# Substitutions in a nanobody designed against HypA

The target is the bacterial hydrogenase maturation factor HypA.

Target sequence: MHETALMTNLLAIVERAARDGGGGAVRVVHARIGEFAGVNVEALRFAFEALSPGTAAAGGRLECEIVPLRLRCRSCGADGPSSEFVLACGACGSTDMEIVGGREMEVDYILTDDEPPESGAGR

Starting nanobody, numbered sequentially rather than by an antibody scheme: QVQLVESGGGLVQAGGSLRLSCTASGRTSSIYQMAWFRQAPGKEREFLATVYWSDGSTYYMDSVKGRFTISRDKGKNTVYLQMDSLKPEDTAVYYCTAVYRGGEYTPYWGQGTQVTVSS

The two are predicted to dock like this:
């Protein structure tokens, strides 16, 4: 359910981008998915297979890039990957942390061809 | 509702051992990371050790490395802190924390459990 709603939104973005690019069939949807976004990537892939028929992305594939969590301490400004932070800033002990990467849920780019997409009956 | 419940604290003699447990309830499918902190009287809260929930990788502060071991049981939504070679300086309230995916990187805190190490 959650990933189905997310995929509906992603496919709307893909359809808009395909229209703006001349209306060709979308062969690849490349998405950036933050590890901290609360998204089950396997469920997202399943939703793509279920919902992409009948869209510009019919017959295409979803590629997911997993973006690691990155943090910045709001107190002292130290930043880095979450593995260098441990619920607290190692330099100053503050727990006031800002997420600066790892919450992504976006289409990074699409790859198209010149032909119209198939009408959702398969490839 | 998220709830973290610590147990296992108590009085122990120097050189002894204790095992702390903390069980999470609520949002347990979204746990990203759990950790242990402590606060001694008159001191600021101190990070000790953390475990990342999916792969079980760990990180320790130098002050406890080699003496304390953090571990988790995903099936019980429980994190442990095995404390060995305890010293009077380890006397503190020990807090369990958890961070959950899909929100801010902000820990939820347990109520704490007292550990007292006598000489």
């Amino acid at each position: 359910m959650h990933e189905t709603a997310l995929m509906t939104n992603l496919l709307a973005i893909v359809e808009r981008a395909a229209r703006d690019g001349g209306g060709g069939a979308v062969r690849v949807v490349h998405a950036r998915i933050g590890e901290f976004a609360g998204v089950n990537v396997e469920a997202l892939r399943f939703a793509f297979e279920a919902l992409s028929p009948g869209t510009a992305a019919a017959g295409g594939r979803l590629e997911c890039e997993i973006v690691p969590l990155r943090l910045r301490c709001r107190s002292c400004g130290a930043d880095g990957p979450s593995s260098e932070f441990v619920l607290a800033c190692g330099a100053c002990g503050s727990t006031d942390m800002e997420i600066v990467g790892g919450r992504e849920m976006e289409v990074d780019y699409i790859l198209t061809d010149d032909e119209p997409p198939e009408s959702g009956a398969g490839r | 509702q998220v709830q973290l419940v610590e147990s296992g604290g108590g009085l122990v003699q120097a050189g002894g051992s204790l095992r702390l447990s903390c069980t999470a309830s609520g949002r347990t499918s979204s746990i990203y990371q759990m950790a242990w902190f402590r606060q001694a009287p008159g001191k600021e809260r101190e990070f000790l050790a953390t475990v990342y929930w999916s792969d079980g990788s760990t990180y320790y502060m130098d002050s406890v490395k080699g003496r304390f071991t953090i571990s988790r049981d995903k099936g019980k939504n429980t994190v442990y802190l095995q404390m060995d070679s305890l010293k009077p300086e380890d006397t503190a309230v020990y807090y369990c924390t958890a961070v959950y995916r899909g929100g801010e990187y902000t820990p939820y805190w347990g109520q704490g459990t007292q550990v007292t190490v006598s000489s």

All structures and binding outcomes described here are computed predictions, and none has been measured.

1. The first candidate combines Q33A in CDR1 with Y52H in CDR2. Predicted affinity increases over the starting design, and this candidate becomes the reference, the design on which further substitutions are made and judged. The binder's Gln33 lies against target Leu87, whereas Ala33 meets target Val86. His52 keeps the tyrosine's hydrogen bond to the backbone of target Ser82 and adds packing against Ser82, Ser83 and Val86. Target Val86 also leaves binder Phe47, Thr50 and Tyr59 and gains contact with Tyr32. The smaller side chains may let this stretch of HypA settle more snugly, though neither can be credited alone.

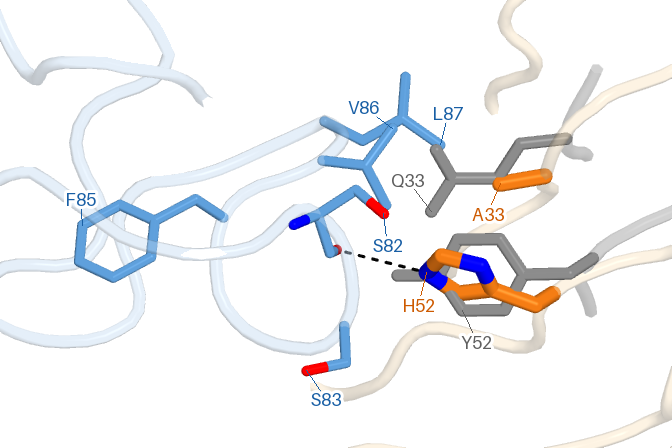
Q33A and Y52H, with old side chains in gray, new ones in orange, and target Ser82, Ser83, Val86 and Leu87 in blue. Each close-up shows one of several predicted models, with close polar atoms joined by dashes; the text goes by what most predictions agree on, which may be fewer bonds.

2. Y32L in CDR1 is paired with G102I in CDR3. Predicted affinity decreases sharply, and the reference stands. The binder's Tyr32 hydrogen-bonds to target Glu35 and Ser82 while resting against Phe36, Leu69 and Val86, whereas its Gly102 has no steady contact. The candidate cannot be placed reliably on HypA, so its contacts are unknown. Leucine may fit the tyrosine's site poorly, or isoleucine may restrict a loop that relies on glycine's flexibility.

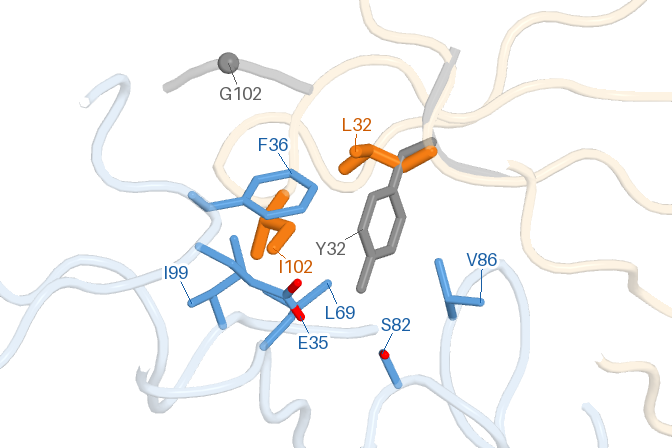
Y32L and G102I laid onto the reference pose, with target Glu35, Phe36, Leu69, Ser82 and Val86.

3. G103P places a proline in CDR3. Predicted affinity is essentially unchanged, and the substitution is not kept. The binder's Gly103 only grazes target Arg103, while Pro103 forms a backbone hydrogen bond to it. An added hydrogen bond need not bring a net gain, perhaps because its partners must give up bonds to water.

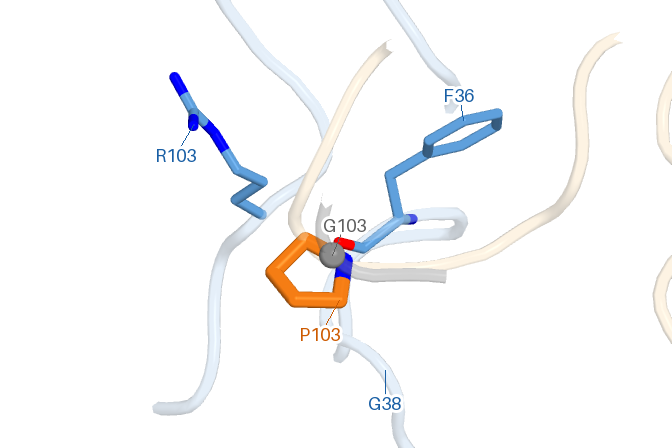
G103P with target Phe36, Gly38 and Arg103.

4. With R101A, also in CDR3, predicted affinity increases, and the candidate becomes the reference. The binder's Arg101 makes only glancing contact with target Glu35 and Phe36, and Ala101 just brushes Phe36. These contacts do not explain the gain. One possibility is that a long, charged side chain is costly to hold at an interface where it forms no salt bridge.

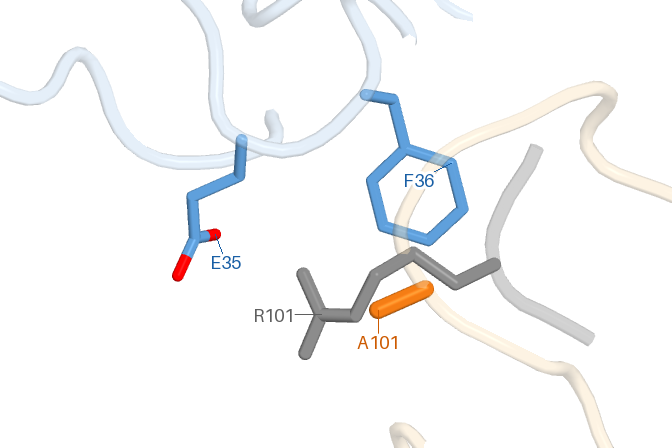
R101A with target Glu35 and Phe36.

5. G102L and E104S are made together in CDR3. Predicted affinity decreases, so both are set aside. Binder Gly102 lightly touches target Glu35 and Gly38, and leucine retains only the touch on Gly38. Binder residue 104 skims target Phe36 and Arg103 as either glutamate or serine. Elsewhere, binder Tyr105 gains contact with target Met97, while binder Trp109 loses target Thr95. The cost may lie in lost loop flexibility or in removing a negative charge near the target's arginine, but the contacts do not settle it.

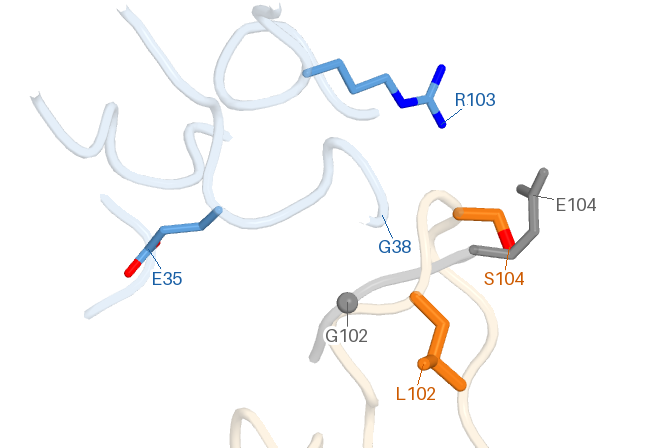
G102L and E104S with target Glu35, Gly38 and Arg103.

6. This candidate carries M34R in CDR1 and P107I in CDR3. The result is a decrease in predicted affinity, and neither is retained. Binder residue 34 scarcely reaches target Leu87 before or after. Ile107 keeps the proline's contact with Leu87 and extends to target Thr95. However, binder His52 loses its hydrogen bond to target Ser82, binder Thr97 leaves Leu87, and the hydrogen bond from binder Tyr105 moves from the backbone of target Leu87 to that of Val86. The added packing appears not to repay this rearrangement, and Arg34 may also disturb a position that usually faces the nanobody's core.

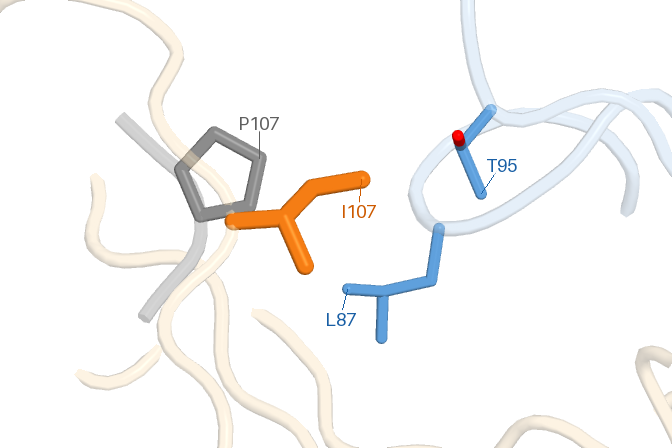
P107I with target Leu87 and Thr95.

7. Y32R is tried alone in CDR1. Predicted affinity decreases greatly, leaving the reference in place. No dependable model of the complex emerges. Arginine could in principle pair with target Glu35, but it probably sits badly against the nonpolar Phe36, Leu69 and Val86 that the tyrosine covers.

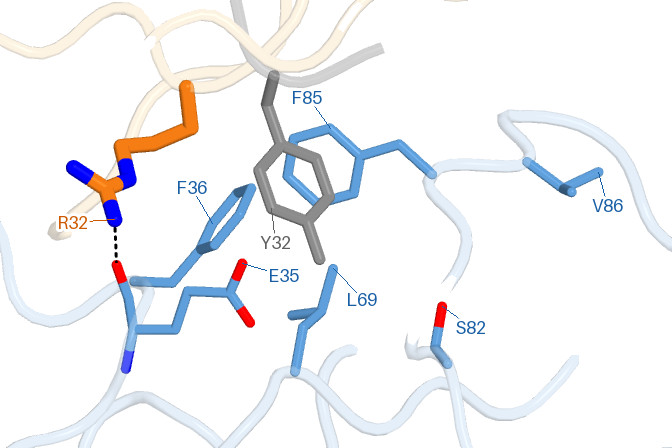
Y32R with target Glu35, Phe36, Leu69, Ser82 and Val86.

8. Y100V and Y105E replace two CDR3 tyrosines. A large decrease in predicted affinity follows, and the pair is dropped. Binder Tyr100 hardly meets target Phe36, but Tyr105 nestles against target Phe36, Leu71 and Ile99 and hydrogen-bonds to the backbone of Leu87. The candidate's position on HypA is uncertain. Putting a carboxylate into this hydrophobic patch is the likelier cause, although the substitutions are not tested separately.

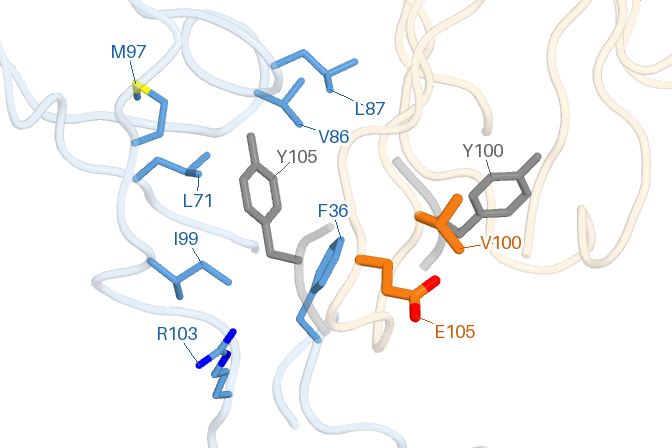
Y100V and Y105E laid onto the reference pose, with target Phe36, Leu71, Leu87, Met97 and Ile99.

9. Y32Q puts a neutral amide in CDR1. Predicted affinity decreases steeply, and Tyr32 stays. Again the prediction yields no trustworthy binding geometry. Glutamine could offer hydrogen bonds to target Glu35 and Ser82, so the result suggests that polar groups alone are not enough for this partly hydrophobic site.

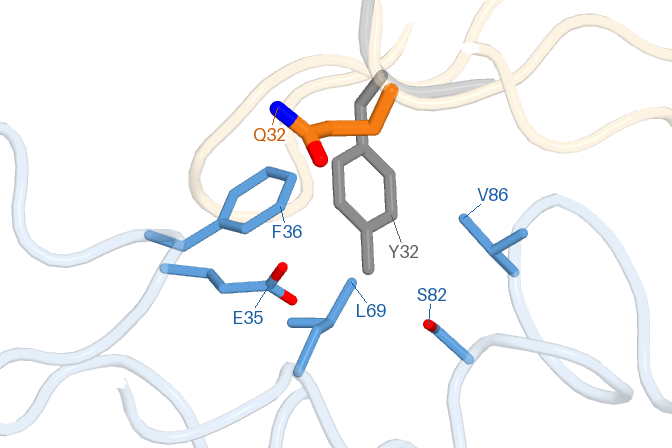
Y32Q laid onto the reference pose, with target Glu35, Phe36, Leu69, Ser82 and Val86.

10. When Y59K in CDR2 accompanies Y100T in CDR3, predicted affinity decreases, and the reference is kept. Binder Tyr59 lies against target Glu84 and Gly90 and hydrogen-bonds to the Gly90 backbone, whereas Lys59 keeps only the Glu84 packing. Thr100, like the tyrosine before it, just grazes target Phe36. Among other shifts, binder His52 loses its hydrogen bond to target Ser82 and its packing on Ser83, while binder Gly102 gains a backbone hydrogen bond with Phe36. The unreplaced hydrogen bond at position 59 plausibly contributes to the loss.

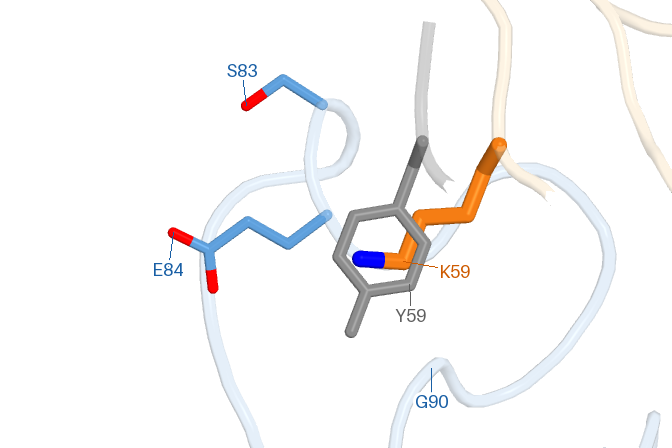
Y59K with target Ser83, Glu84 and Gly90.

11. The same positions now receive Y59R and Y100W. Predicted affinity increases, making this candidate the reference. Arg59 gives up target Gly90 but still rests on Glu84, and it hydrogen-bonds to the backbone of Ser83, Val86 and Ala88. Its broad guanidinium group can span several carbonyls, which may explain why it finds bonds that lysine, with the same charge, does not. Trp100 remains marginal to target Phe36. Nearby, the backbones of binder Gly102 and Gly103 gain hydrogen bonds to target Phe36 and Arg103 respectively, while in CDR2 His52 loses its bond to target Ser82. The contacts point to Arg59, but tryptophan may contribute by shaping CDR3.

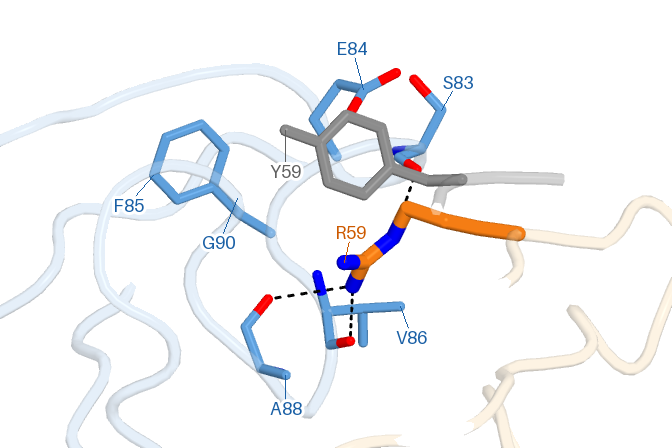
Y59R with target Ser83, Glu84, Val86, Ala88 and Gly90.

12. A33F in CDR1 is combined with Y105R in CDR3. Predicted affinity decreases by a wide margin, and both are discarded. In the reference, Ala33 sits against target Val86, and Tyr105 covers target Leu71, Met97 and Ile99 while bonding to the Leu87 backbone. No reliable complex is predicted for the candidate. Phenylalanine may crowd Val86, and arginine, like glutamate earlier, would bring charge to a hydrophobic surface. Either could account for the result.

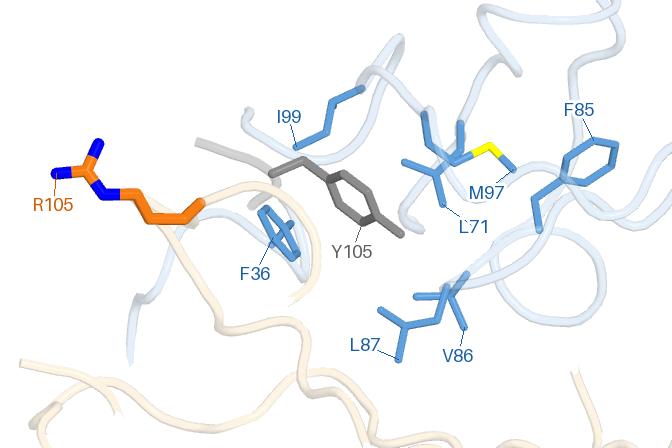
Y105R laid onto the reference pose, with target Leu71, Val86, Leu87, Met97 and Ile99.

13. R59S shortens a CDR2 side chain. Predicted affinity decreases, and Arg59 is retained. Serine hardly reaches target Ser83, and the arginine's hydrogen bonds to the target backbone and packing on Glu84 disappear. Binder Val99, Ala101 and Gly102 also lose their hold on target Phe36. Because Trp100 is still present, this comparison shows that arginine itself matters to the prediction, possibly by steadying the wider interface.

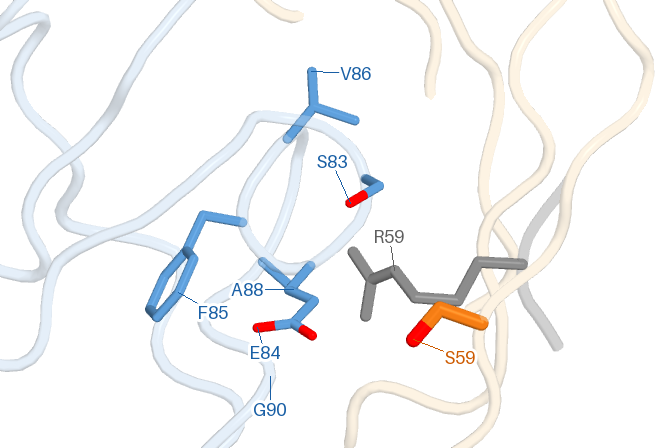
R59S with target Ser83, Glu84, Val86 and Ala88.

14. Y32V introduces a small branched side chain in CDR1. Predicted affinity stays about level, and the reference keeps its tyrosine. Val32 retains only the packing against target Phe36, and binder Arg59 loses its bond to target Val86. The tyrosine's hydrogen bonds thus appear dispensable here. A compact nonpolar residue may be tolerated where arginine and glutamine are not, and the leucine result is confounded by G102I. Those candidates also lack Arg59 and Trp100, however, so the present reference may simply be more forgiving.

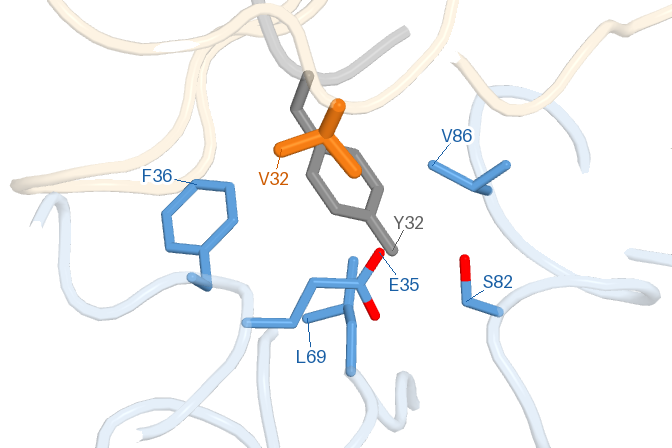
Y32V with target Glu35, Phe36, Leu69, Ser82 and Val86.

15. S57R in CDR2 is joined by T106E in CDR3. Predicted affinity increases, and both are adopted. Binder Ser57 has no steady contact, and Arg57 only brushes target Ser82 and Ser83. Binder residue 106 makes no lasting contact in either form. A salt bridge does appear between binder Glu104 and target Arg103, so the benefit may be indirect, through loop conformation or charge distribution, and cannot be assigned to either substitution.

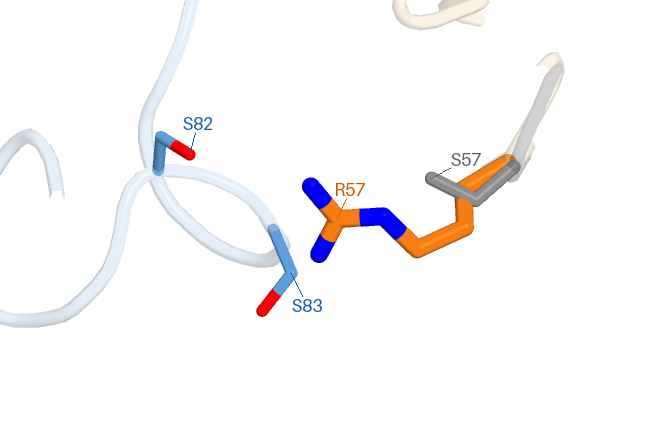
S57R with target Ser82 and Ser83.

Candidate 15 is the best design overall, with a confidently modelled interface and a predicted affinity far above that of the start. It carries Q33A, Y52H, S57R, Y59R, Y100W, R101A and T106E.

Final sequence: QVQLVESGGGLVQAGGSLRLSCTASGRTSSIYAMAWFRQAPGKEREFLATVHWSDGRTRYMDSVKGRFTISRDKGKNTVYLQMDSLKPEDTAVYYCTAVWAGGEYEPYWGQGTQVTVSS

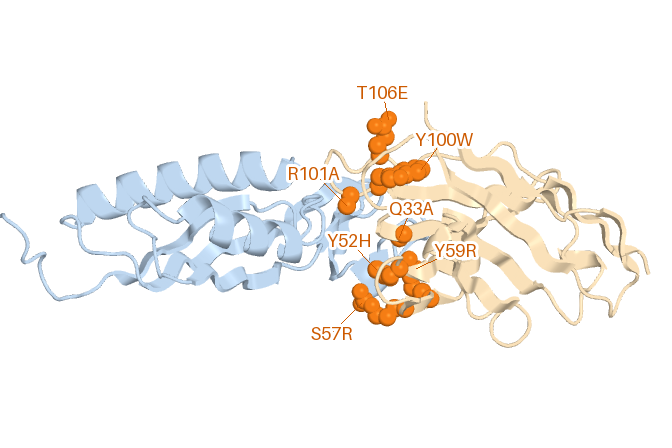
The final complex, with HypA in pale blue, the nanobody in pale orange, and side chains that differ from the start as orange spheres.

The predictions favor a binder that covers HypA's hydrophobic surfaces and hydrogen-bonds to the exposed backbone beside them. Binder Tyr105 does both, over target Leu71, Met97 and Ile99 and at the backbone of Leu87. Tyr32 suits the mixed surface around target Glu35, Phe36 and Ser82, although valine serves about as well in a later reference. At binder position 59, arginine is favored for reaching the backbone of target Ser83, Val86 and Ala88.

Around these anchors, the favored binder has small side chains at 33 and 101, against target Val86 and Phe36, and histidine at 52, beside target Ser82 and Ser83. It keeps Gly102 bonded to the Phe36 backbone, Glu104 paired with target Arg103, and Pro107 against target Leu87. Several of these preferences rest on paired substitutions. The predictions argue against arginine or glutamine at 32 and serine at 59 and, less directly, against charge at 105 and bulk at 33 or 102.